# Mutating a minibinder against a Marinomonas acetyltransferase

The target was an acetyltransferase of the GNAT family from Marinomonas spartinae, possibly a single domain of the protein. Its binding site centred on a largely nonpolar helix face, flanked by strands and loops.

Target sequence: MNRLLKIQRASETDLEAILLFEFHNKTWFSEFLPSQVLMRQNERYFKQQLSGGQNLVQFLVYLHNGALVGRFSFQFLDPQHTVAEVSYRVAKQCSNRGIAQFALRSLLPILACYGINELYAQVSSENEASIRVLKSCGFEYSVTKEASIKMPSGIQDTVVYKWRVGSQERLQ

Starting binder, 71 residues: MTKEELEEQKEASKDFVEEAETGKYFDFPVTSEKWKKARKKFMKRLDKAKDAKEVLEVMREVHKAILKEKQ

In silico complex, binder last:
Amino acid sequence: MNRLLKIQRASETDLEAILLFEFHNKTWFSEFLPSQVLMRQNERYFKQQLSGGQNLVQFLVYLHNGALVGRFSFQFLDPQHTVAEVSYRVAKQCSNRGIAQFALRSLLPILACYGINELYAQVSSENEASIRVLKSCGFEYSVTKEASIKMPSGIQDTVVYKWRVGSQERLQ
Amino acid sequence: MTKEELEEQKEASKDFVEEAETGKYFDFPVTSEKWKKARKKFMKRLDKAKDAKEVLEVMREVHKAILKEKQ
């Protein structure tokens, strides 16, 4: 074992870590996420999410010293739980250090253990860092939703990326 | 994918498989002797995996074994 990151499934015991993570990174996340998304994600929201009330599975990325540095949520889109939408956040001080790529790459085979074989990600067309992470993990462009997200900087397009298991594996 | 990146993916997968019976990952027990025997075989297959496709294939078989524990 080296000094790298630890990935764990979120449970109710992680609530305080999640609240601290969101509080410390609030300004940072507001640069990439609509204000209505951030305003809805209060303590009640996270409690409900952790109790399983939102039909999803969440993984947390901790430094070995115990600091929470990333959250990855997989919202099931179908009754059989084979298709999910991924969303994630990484702490500002850990941005552009390969943490999101590492975590997502590690999670793809783990998600197979939940029966997931198809993922979607929606990201602002101007969020080049997230697009690079998705591409590096084998996600492919699917569609652009024009003028679909309202940001402080103005209206932006949302791009949809897709990953799925196939005969010509595209993880690289 | 680099050799280092593949090894990281394999280690994360092995950690998950080893910890499946701890109750951290599923809402049902994964504790039978049948599971424990299969787990040993999965760990060996993960060690031998040469690319991301092979890791994914093992983990899909892990899923099937875990489903048998749900009943």
């Amino acid at each position: 074992m080296n000094r790298l990151l630890k990935i764990q499934r979120a449970s109710e015991t992680d609530l305080e870590a999640i609240l601290l993570f969101e509080f410390h990174n609030k300004t940072w996340f507001s640069e990439f996420l609509p204000s209505q998304v951030l305003m809805r994600q209060n303590e009640r929201y996270f409690k409900q999410q952790l109790s399983g009330g939102q039909n999803l599975v969440q993984f947390l990325v901790y430094l070995h010293n115990g600091a929470l540095v990333g959250r990855f949520s997989f919202q099931f889109l179908d009754p059989q739980h084979t298709v999910a939408e991924v969303s994630y956040r990484v702490a500002k001080q850990c941005s552009n250090r390969g943490i999101a790529q590492f975590a997502l790459r590690s999670l793809l085979p783990i998600l197979a253990c939940y029966g997931i074989n198809e993922l979607y990600a929606q990201v602002s067309s101007e969020n080049e860092a997230s697009i690079r992470v998705l591409k590096s993990c084998g996600f492919e462009y699917s569609v652009t939703k024009e003028a679909s997200i309202k940001m402080p900087s103005g209206i932006q397009d949302t791009v949809v990326y897709k990953w799925r298991v196939g005969s010509q594996e595209r993880l690289q | 994918m680099t050799k280092e990146e593949l090894e990281e993916q394999k280690e994360a997968s092995k950690d998950f498989v080893e910890e499946a019976e701890t109750g951290k990952y599923f809402d049902f027990p994964v504790t039978s002797e049948k599971w424990k025997k299969a787990r040993k075989k999965f760990m060996k297959r993960l060690d031998k995996a040469k690319d991301a496709k092979e890791v994914l294939e093992v983990m899909r078989e892990v899923h099937k074994a875990i489903l048998k524990e749900k009943q």

The binder's first and third helices lay against the target's Phe102 to Tyr114 stretch, and a binder loop reached the target's Arg9. Binding was never measured, so every structure and effect described here is a model's prediction. Each round mutated the current lead, initially the starting binder, and was compared with it.

## Round 1: E5Y, E8D, Q9I, H63Y

The binder's Glu5 and Glu8 formed salt bridges with the target's Arg105, whose backbone hydrogen-bonded to binder Gln9. Binder His63 lay against target residues Ala112 through Gly115.

Together the mutations were predicted to impair binding severely. The model could not place the variant reliably. Disturbing the polar links around Arg105 may have contributed, but no single mutation could be blamed.

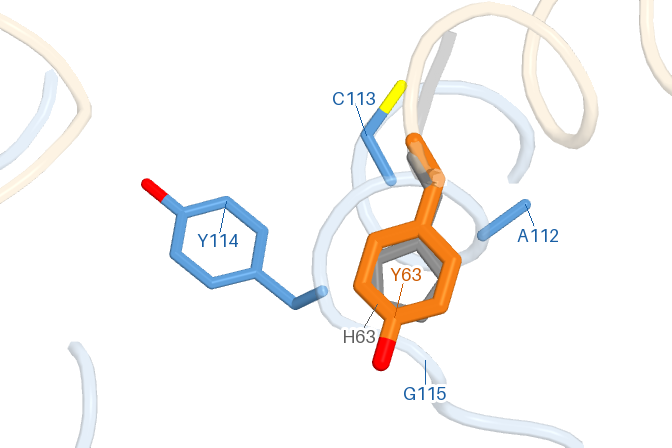
H63Y beside the target's Ala112 to Gly115, with the old side chain gray, the new one orange and target residues blue. Only one of the repeated predictions is pictured each time, with dashes for its possible hydrogen bonds; the text counts only contacts that most of the models share.

## Round 2: E8W, Y25N, V55L, R60M

Binder Glu8 touched the target's Phe102 as well as Arg105, and Tyr25 made backbone hydrogen bonds to target Arg9 and Tyr114. Val55 rested on the target's Pro109, while Arg60 only grazed the site.

By the model, this variant was far less likely to bind. No dependable pose emerged. Trading a salt bridge for a bulky indole at position 8 was one possible cause.

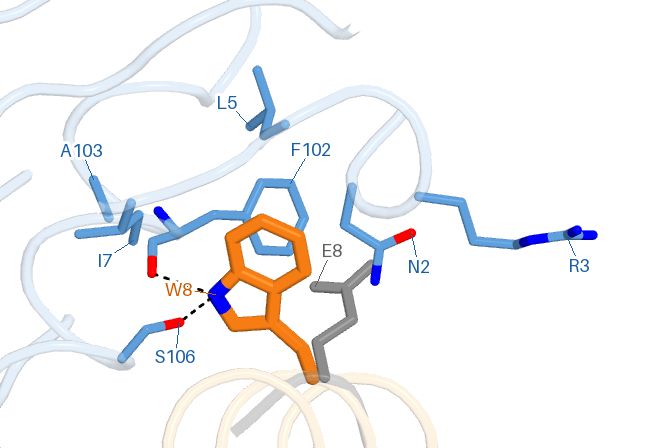
E8W with target residues including Arg3, Ile7 and Phe102.

## Round 3: Y25A, A52L, K53R, R60M

The binder's Tyr25 leaned on the target's Arg9. Binder Ala52 and Lys53 had no lasting partners, and Arg60 was peripheral.

The set was predicted to destabilize the complex greatly, leaving its geometry uncertain. Tyr25 had been the most engaged of these residues, but alanine can make the same backbone bonds, so the cause remained unclear.

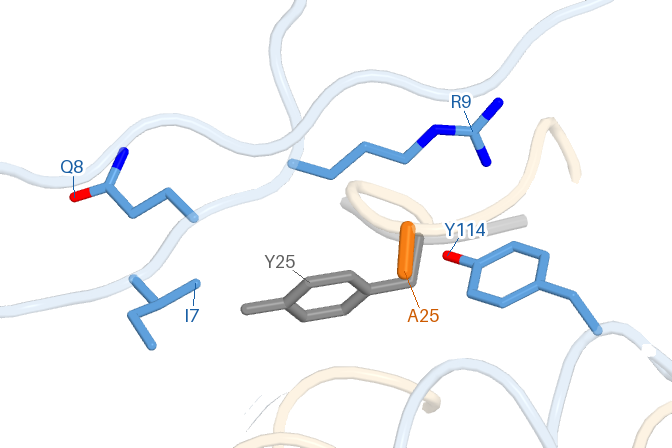
Y25A, overlaid on the earlier pose, near target Arg9 and Tyr114.

## Round 4: E5A, Q9N, F16Y, M59I

Binder Glu5 and Gln9 held the target's Arg105. Phe16 and Met59 both covered target Ile110 and Cys113.

Binding was predicted to be heavily impaired, and no trustworthy arrangement was found. An added hydroxyl and a branched side chain might have suited that nonpolar patch poorly, although a salt bridge was removed too.

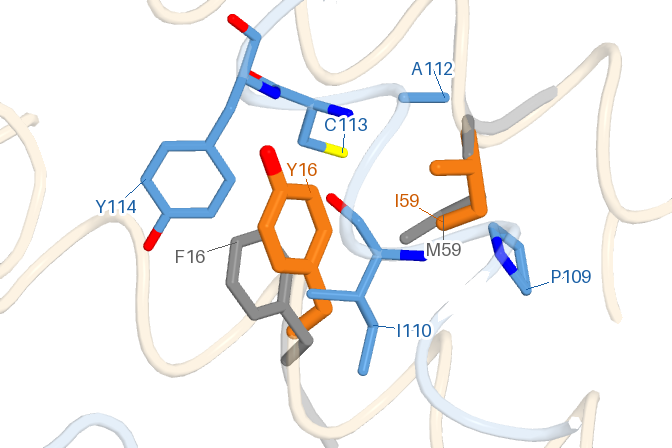
F16Y and M59I, overlaid on the earlier pose, around target Pro109, Ile110 and Cys113.

## Round 5: M1T, F16M

The binder's Met1 touched the target's Arg105, and Phe16 sat against target Ile110, Cys113 and Tyr114.

The model rated this pair much less likely to bind. Thr1 made no persistent contact, whereas Met16 kept the ring's partners. A flexible chain may have filled that space less well than a flat ring, but the loss at position 1 could also have mattered.

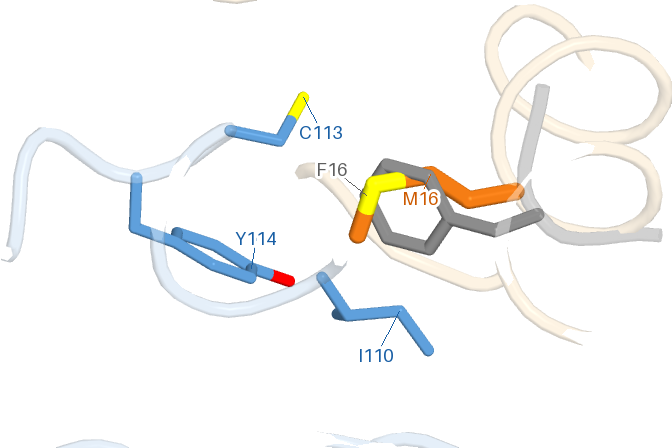
F16M against target Ile110, Cys113 and Tyr114.

## Round 6: Q9S, A12I

Binder Gln9 bonded to the backbone of the target's Arg105 and touched Pro109. Ala12 rested against target Ser106.

These mutations were predicted to stabilize the complex, and the variant became the current lead. Ser9 hydrogen-bonded to Ser106 and touched target Phe102, while Ile12 reached Phe102 and target Ile7. Binder Glu8 gave up its Arg105 salt bridge and bonded to the backbone of target Leu4 and Leu5; Glu5 also left Arg105, for Phe102. The helix apparently resettled, with isoleucine covering nonpolar surface that alanine could not reach.

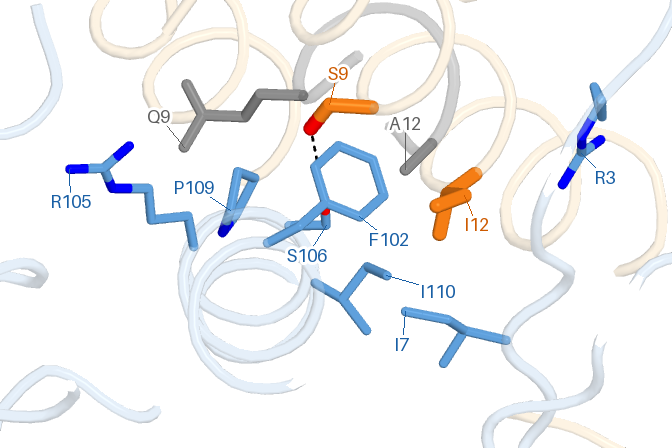
A12I and Q9S near target Ile7, Phe102 and Ser106.

## Round 7: E19D, F26M

The binder's Glu19 brushed the target's Lys6, and Phe26 lay on target Cys113 and Tyr114.

A large destabilization of the complex was predicted. Asp19 had no regular partner, Met26 only skimmed the surface, and binder His63 lost its bond to target Gly115. The ring at position 26 had probably helped seat this end of the interface.

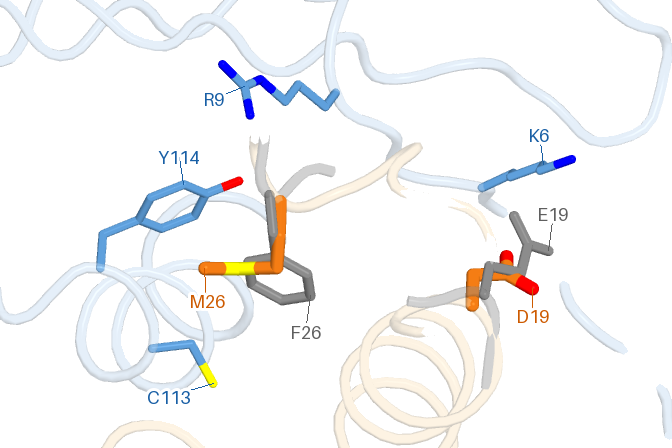
F26M and E19D near target Lys6, Arg9, Cys113 and Tyr114.

## Round 8: E5I, E8L

Both binder glutamates touched the target's Phe102, and Glu8 also bonded to the backbone of target Leu4 and Leu5.

The variant was less likely to bind, by the model. Both new side chains met Phe102 and target Ser106, but the backbone bonds disappeared, as did binder Ser9's bond to the Ser106 side chain. Extra nonpolar contact seemingly could not replace them.

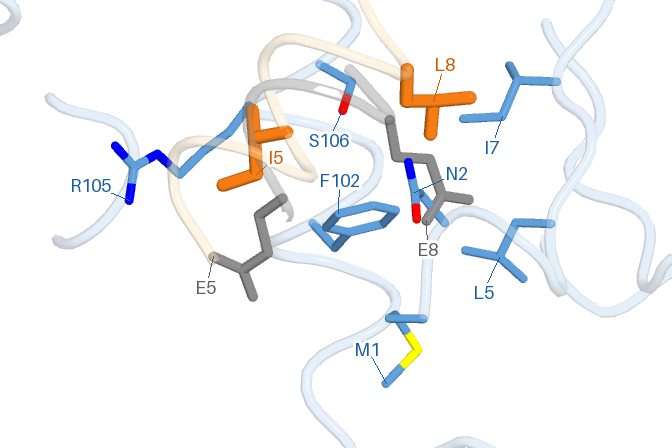
E8L and E5I near target Leu5, Ile7, Phe102 and Ser106.

## Round 9: Y25Q, D47S, L56F, R60M

Binder Tyr25 touched the target's Gln8 and Arg9, and Leu56 touched target Pro109 and Ala112. Arg60 was marginal, and Asp47 had no stable partner.

Predicted binding was essentially unchanged, so the current lead stayed. Gln25 kept the backbone bonds, showing that the ring was dispensable in this combination. Phe56 spread onto target Leu108, Trp163 and Val165, and Met60 remained marginal. Gains and losses may have cancelled.

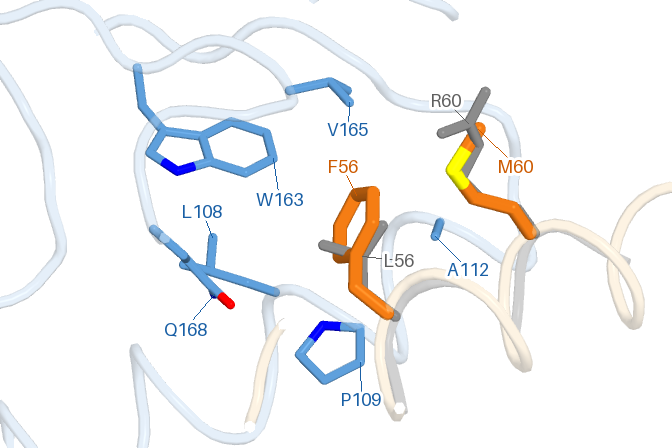
L56F and R60M near target Leu108, Pro109, Ala112, Trp163 and Val165.

## Round 10: E11Y, L56S

The binder's Glu11 lay against the target's Arg3, and Leu56 covered target Pro109 and Ala112.

This pair was predicted to impair binding. Tyr11 hydrogen-bonded to Arg3, but Ser56 touched only Pro109, and binder Glu8 lost hold of target Leu4. A small polar residue at 56 probably left nonpolar surface uncovered.

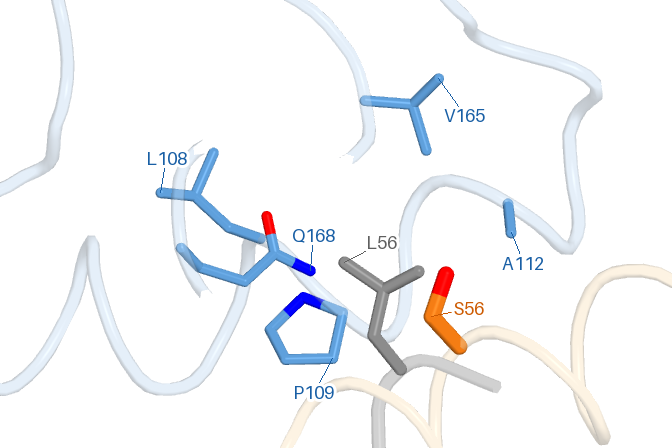
L56S near target Leu108, Pro109, Ala112 and Val165.

## Round 11: D15E, E19D, K53M, M59L

Binder Asp15 formed salt bridges with the target's Arg3 and Lys6, and Met59 lay across target Pro109 and Cys113. Glu19 and Lys53 made only glancing contacts.

The complex was predicted to be strongly destabilized. The binder shifted: Glu15 lost the salt bridges, Asp19 was unengaged, Met53 met target Glu169, and Leu59 left Pro109 for target Ile110 and Ala112. Even conservative substitutions alter reach and shape, which may have displaced the helices.

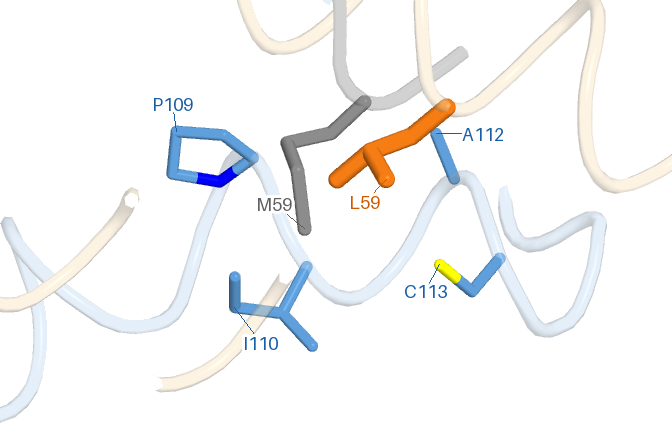
M59L among target Pro109, Ile110, Ala112 and Cys113.

## Round 12: E8M, M59I

The binder's Glu8 bonded to the backbone of target Leu4 and Leu5, while Met59 rested on target Pro109 and Cys113.

According to the model, binding became far less likely, and the variant had no well-defined placement. Methionine could not reproduce the carboxylate's bonds, and isoleucine branches close to the backbone, so either change might have been responsible.

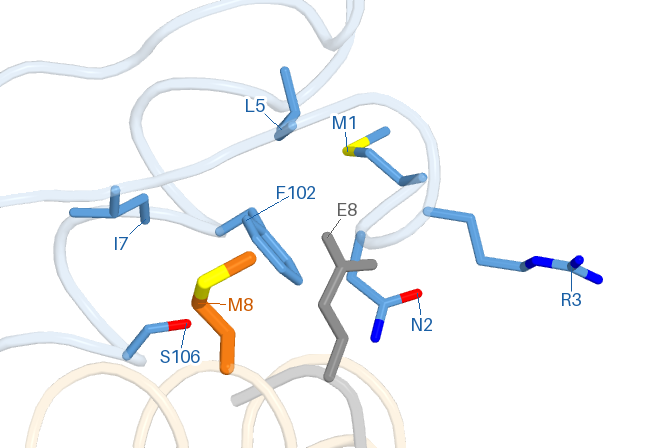
E8M near target Arg3, Leu5, Ile7 and Phe102.

## Round 13: I12A, T22N, D47S, H63Y

Binder Ile12 contacted the target's Ile7 and Phe102, and His63 bonded to the backbone of target Cys113 and Gly115. Thr22 and Asp47 were unengaged.

The mutations were predicted to impair binding sharply. Ala12 hardly reached the target, and Tyr63 stayed in contact but lost the hydrogen bonds. Binder Glu8 also lost its backbone bonds. Both ends of the interface had apparently loosened.

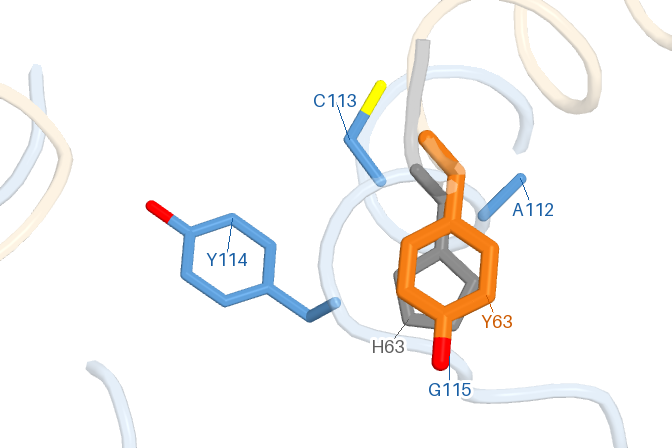
H63Y beside target Ala112, Cys113, Tyr114 and Gly115.

## Round 14: F16A, V55A

The binder's Phe16 touched the target's Gln8, Phe59 and Ile110, and Val55 touched target Pro109.

Shortening both was predicted to destabilize the complex substantially. Ala16 retained only Ile110, and Ala55 no longer held contact. The truncations probably left gaps in the nonpolar centre of the interface.

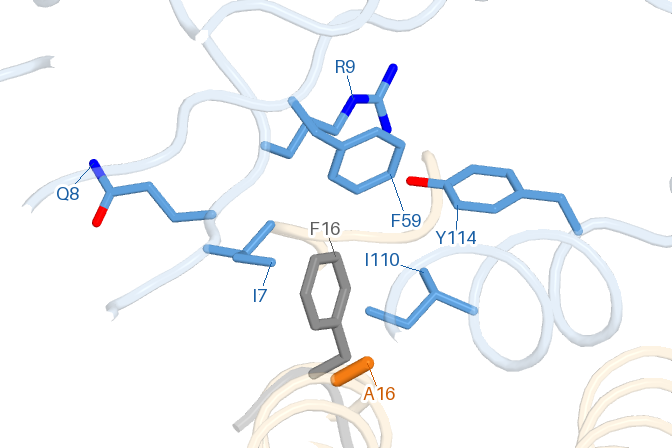
F16A near target Gln8, Phe59 and Ile110.

## Round 15: S9Y, L56W, R60M, H63R

Binder Ser9 bonded to the target's Ser106, and His63 to the backbone of target Cys113 and Gly115. Leu56 touched target Pro109 and Ala112, with Arg60 at the fringe.

The model found this variant more likely to bind, and it became the current lead. Tyr9 spanned target Phe102, Ser106 and Pro109. Trp56 covered target Leu108, Pro109, Trp163, Val165 and Gln168, and Met60 settled on Pro109 and Ala112. Arg63 bonded to target Asn117 and the backbone of Ala112 and Ile116.

Broad rings plausibly buried more surface, while arginine offered long-reaching hydrogen-bond donors. No mutation was tested alone, and both R60M and an aromatic residue at 56 had appeared in round 9 without net benefit.

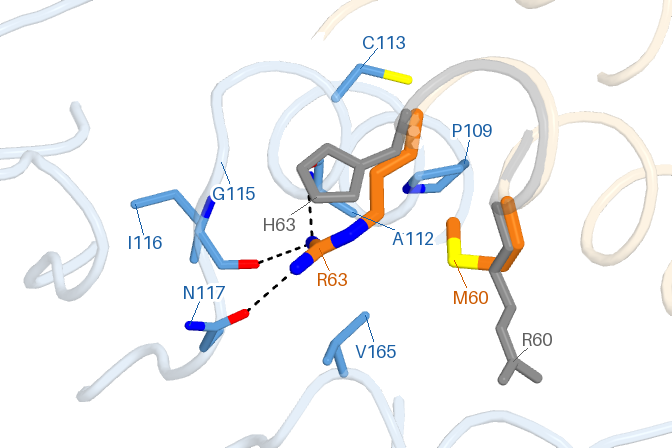
H63R and R60M near target Pro109, Ala112, Ile116 and Asn117, with the old binder overlaid on the new pose.

## Round 16: W56H, V62R, R63M, K70S

Binder Trp56 covered the patch around the target's Trp163, Val62 touched target Cys113, and Arg63 bonded to the loop beyond it. Lys70 grazed target Gln80 and Tyr114.

Predicted binding was badly impaired, with no credible docked arrangement. Likely contributors were the smaller, more polar ring at 56, a charge beside Cys113 and the loss of Arg63's donors.

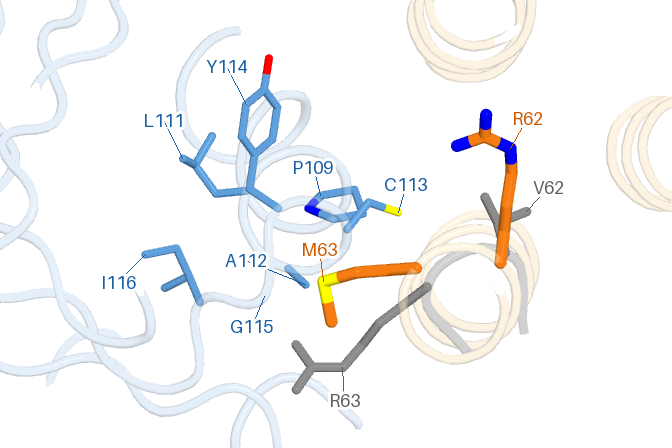
R63M and V62R, overlaid on the earlier pose, near target Ala112, Cys113 and Ile116.

## Round 17: M59R, M60F

Both binder methionines lay on the target's Pro109, and Met60 also touched target Ala112.

The model predicted a major destabilization of the complex and could not settle on a pose. Arginine may have brought charge into a nonpolar seam, or the rigid phenylalanine may have crowded it.

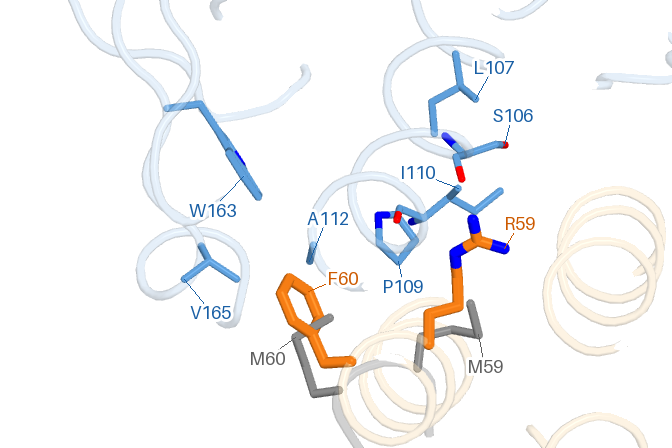
M59R and M60F, overlaid on the earlier pose, near target Pro109, Ile110 and Ala112.

## The final design

The best design came from round 15 and carried Q9Y (by way of serine), A12I, L56W, R60M and H63R. By the model, it was far more likely to bind than the starting binder, and its interface was predicted with confidence.

Final sequence: MTKEELEEYKEISKDFVEEAETGKYFDFPVTSEKWKKARKKFMKRLDKAKDAKEVWEVMMEVRKAILKEKQ

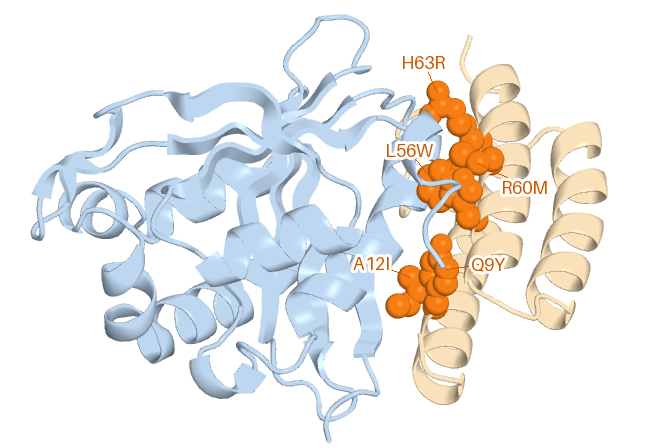
The final complex, with the target pale blue, the binder pale orange and side chains that differ from the start as orange spheres.

## What this target wants from a binder

Because mutations always came in groups, preferences at single positions were inferences. The predictions favored broad nonpolar coverage of the target helix. On the binder, that meant Tyr9 and Ile12 around target Phe102, aromatic rings at 16 and 26 by target Cys113, methionines at 59 and 60 over target Pro109, and Trp56 extending to target Trp163 and Val165.

At the edges, they favored hydrogen bonds to the target's backbone, from a glutamate at binder position 8 and an arginine at 63. Position 25 bonded through its own backbone and tolerated glutamine in one combination. The starting salt bridges to target Arg105 were dispensable.

The predictions argued against alanine at binder positions 12 and 16, small or polar residues at 56, and nonpolar replacements for Glu8 or Arg63. Every variant that replaced Phe16, Phe26 or Met59 was predicted to bind much worse, even when the substitution looked conservative.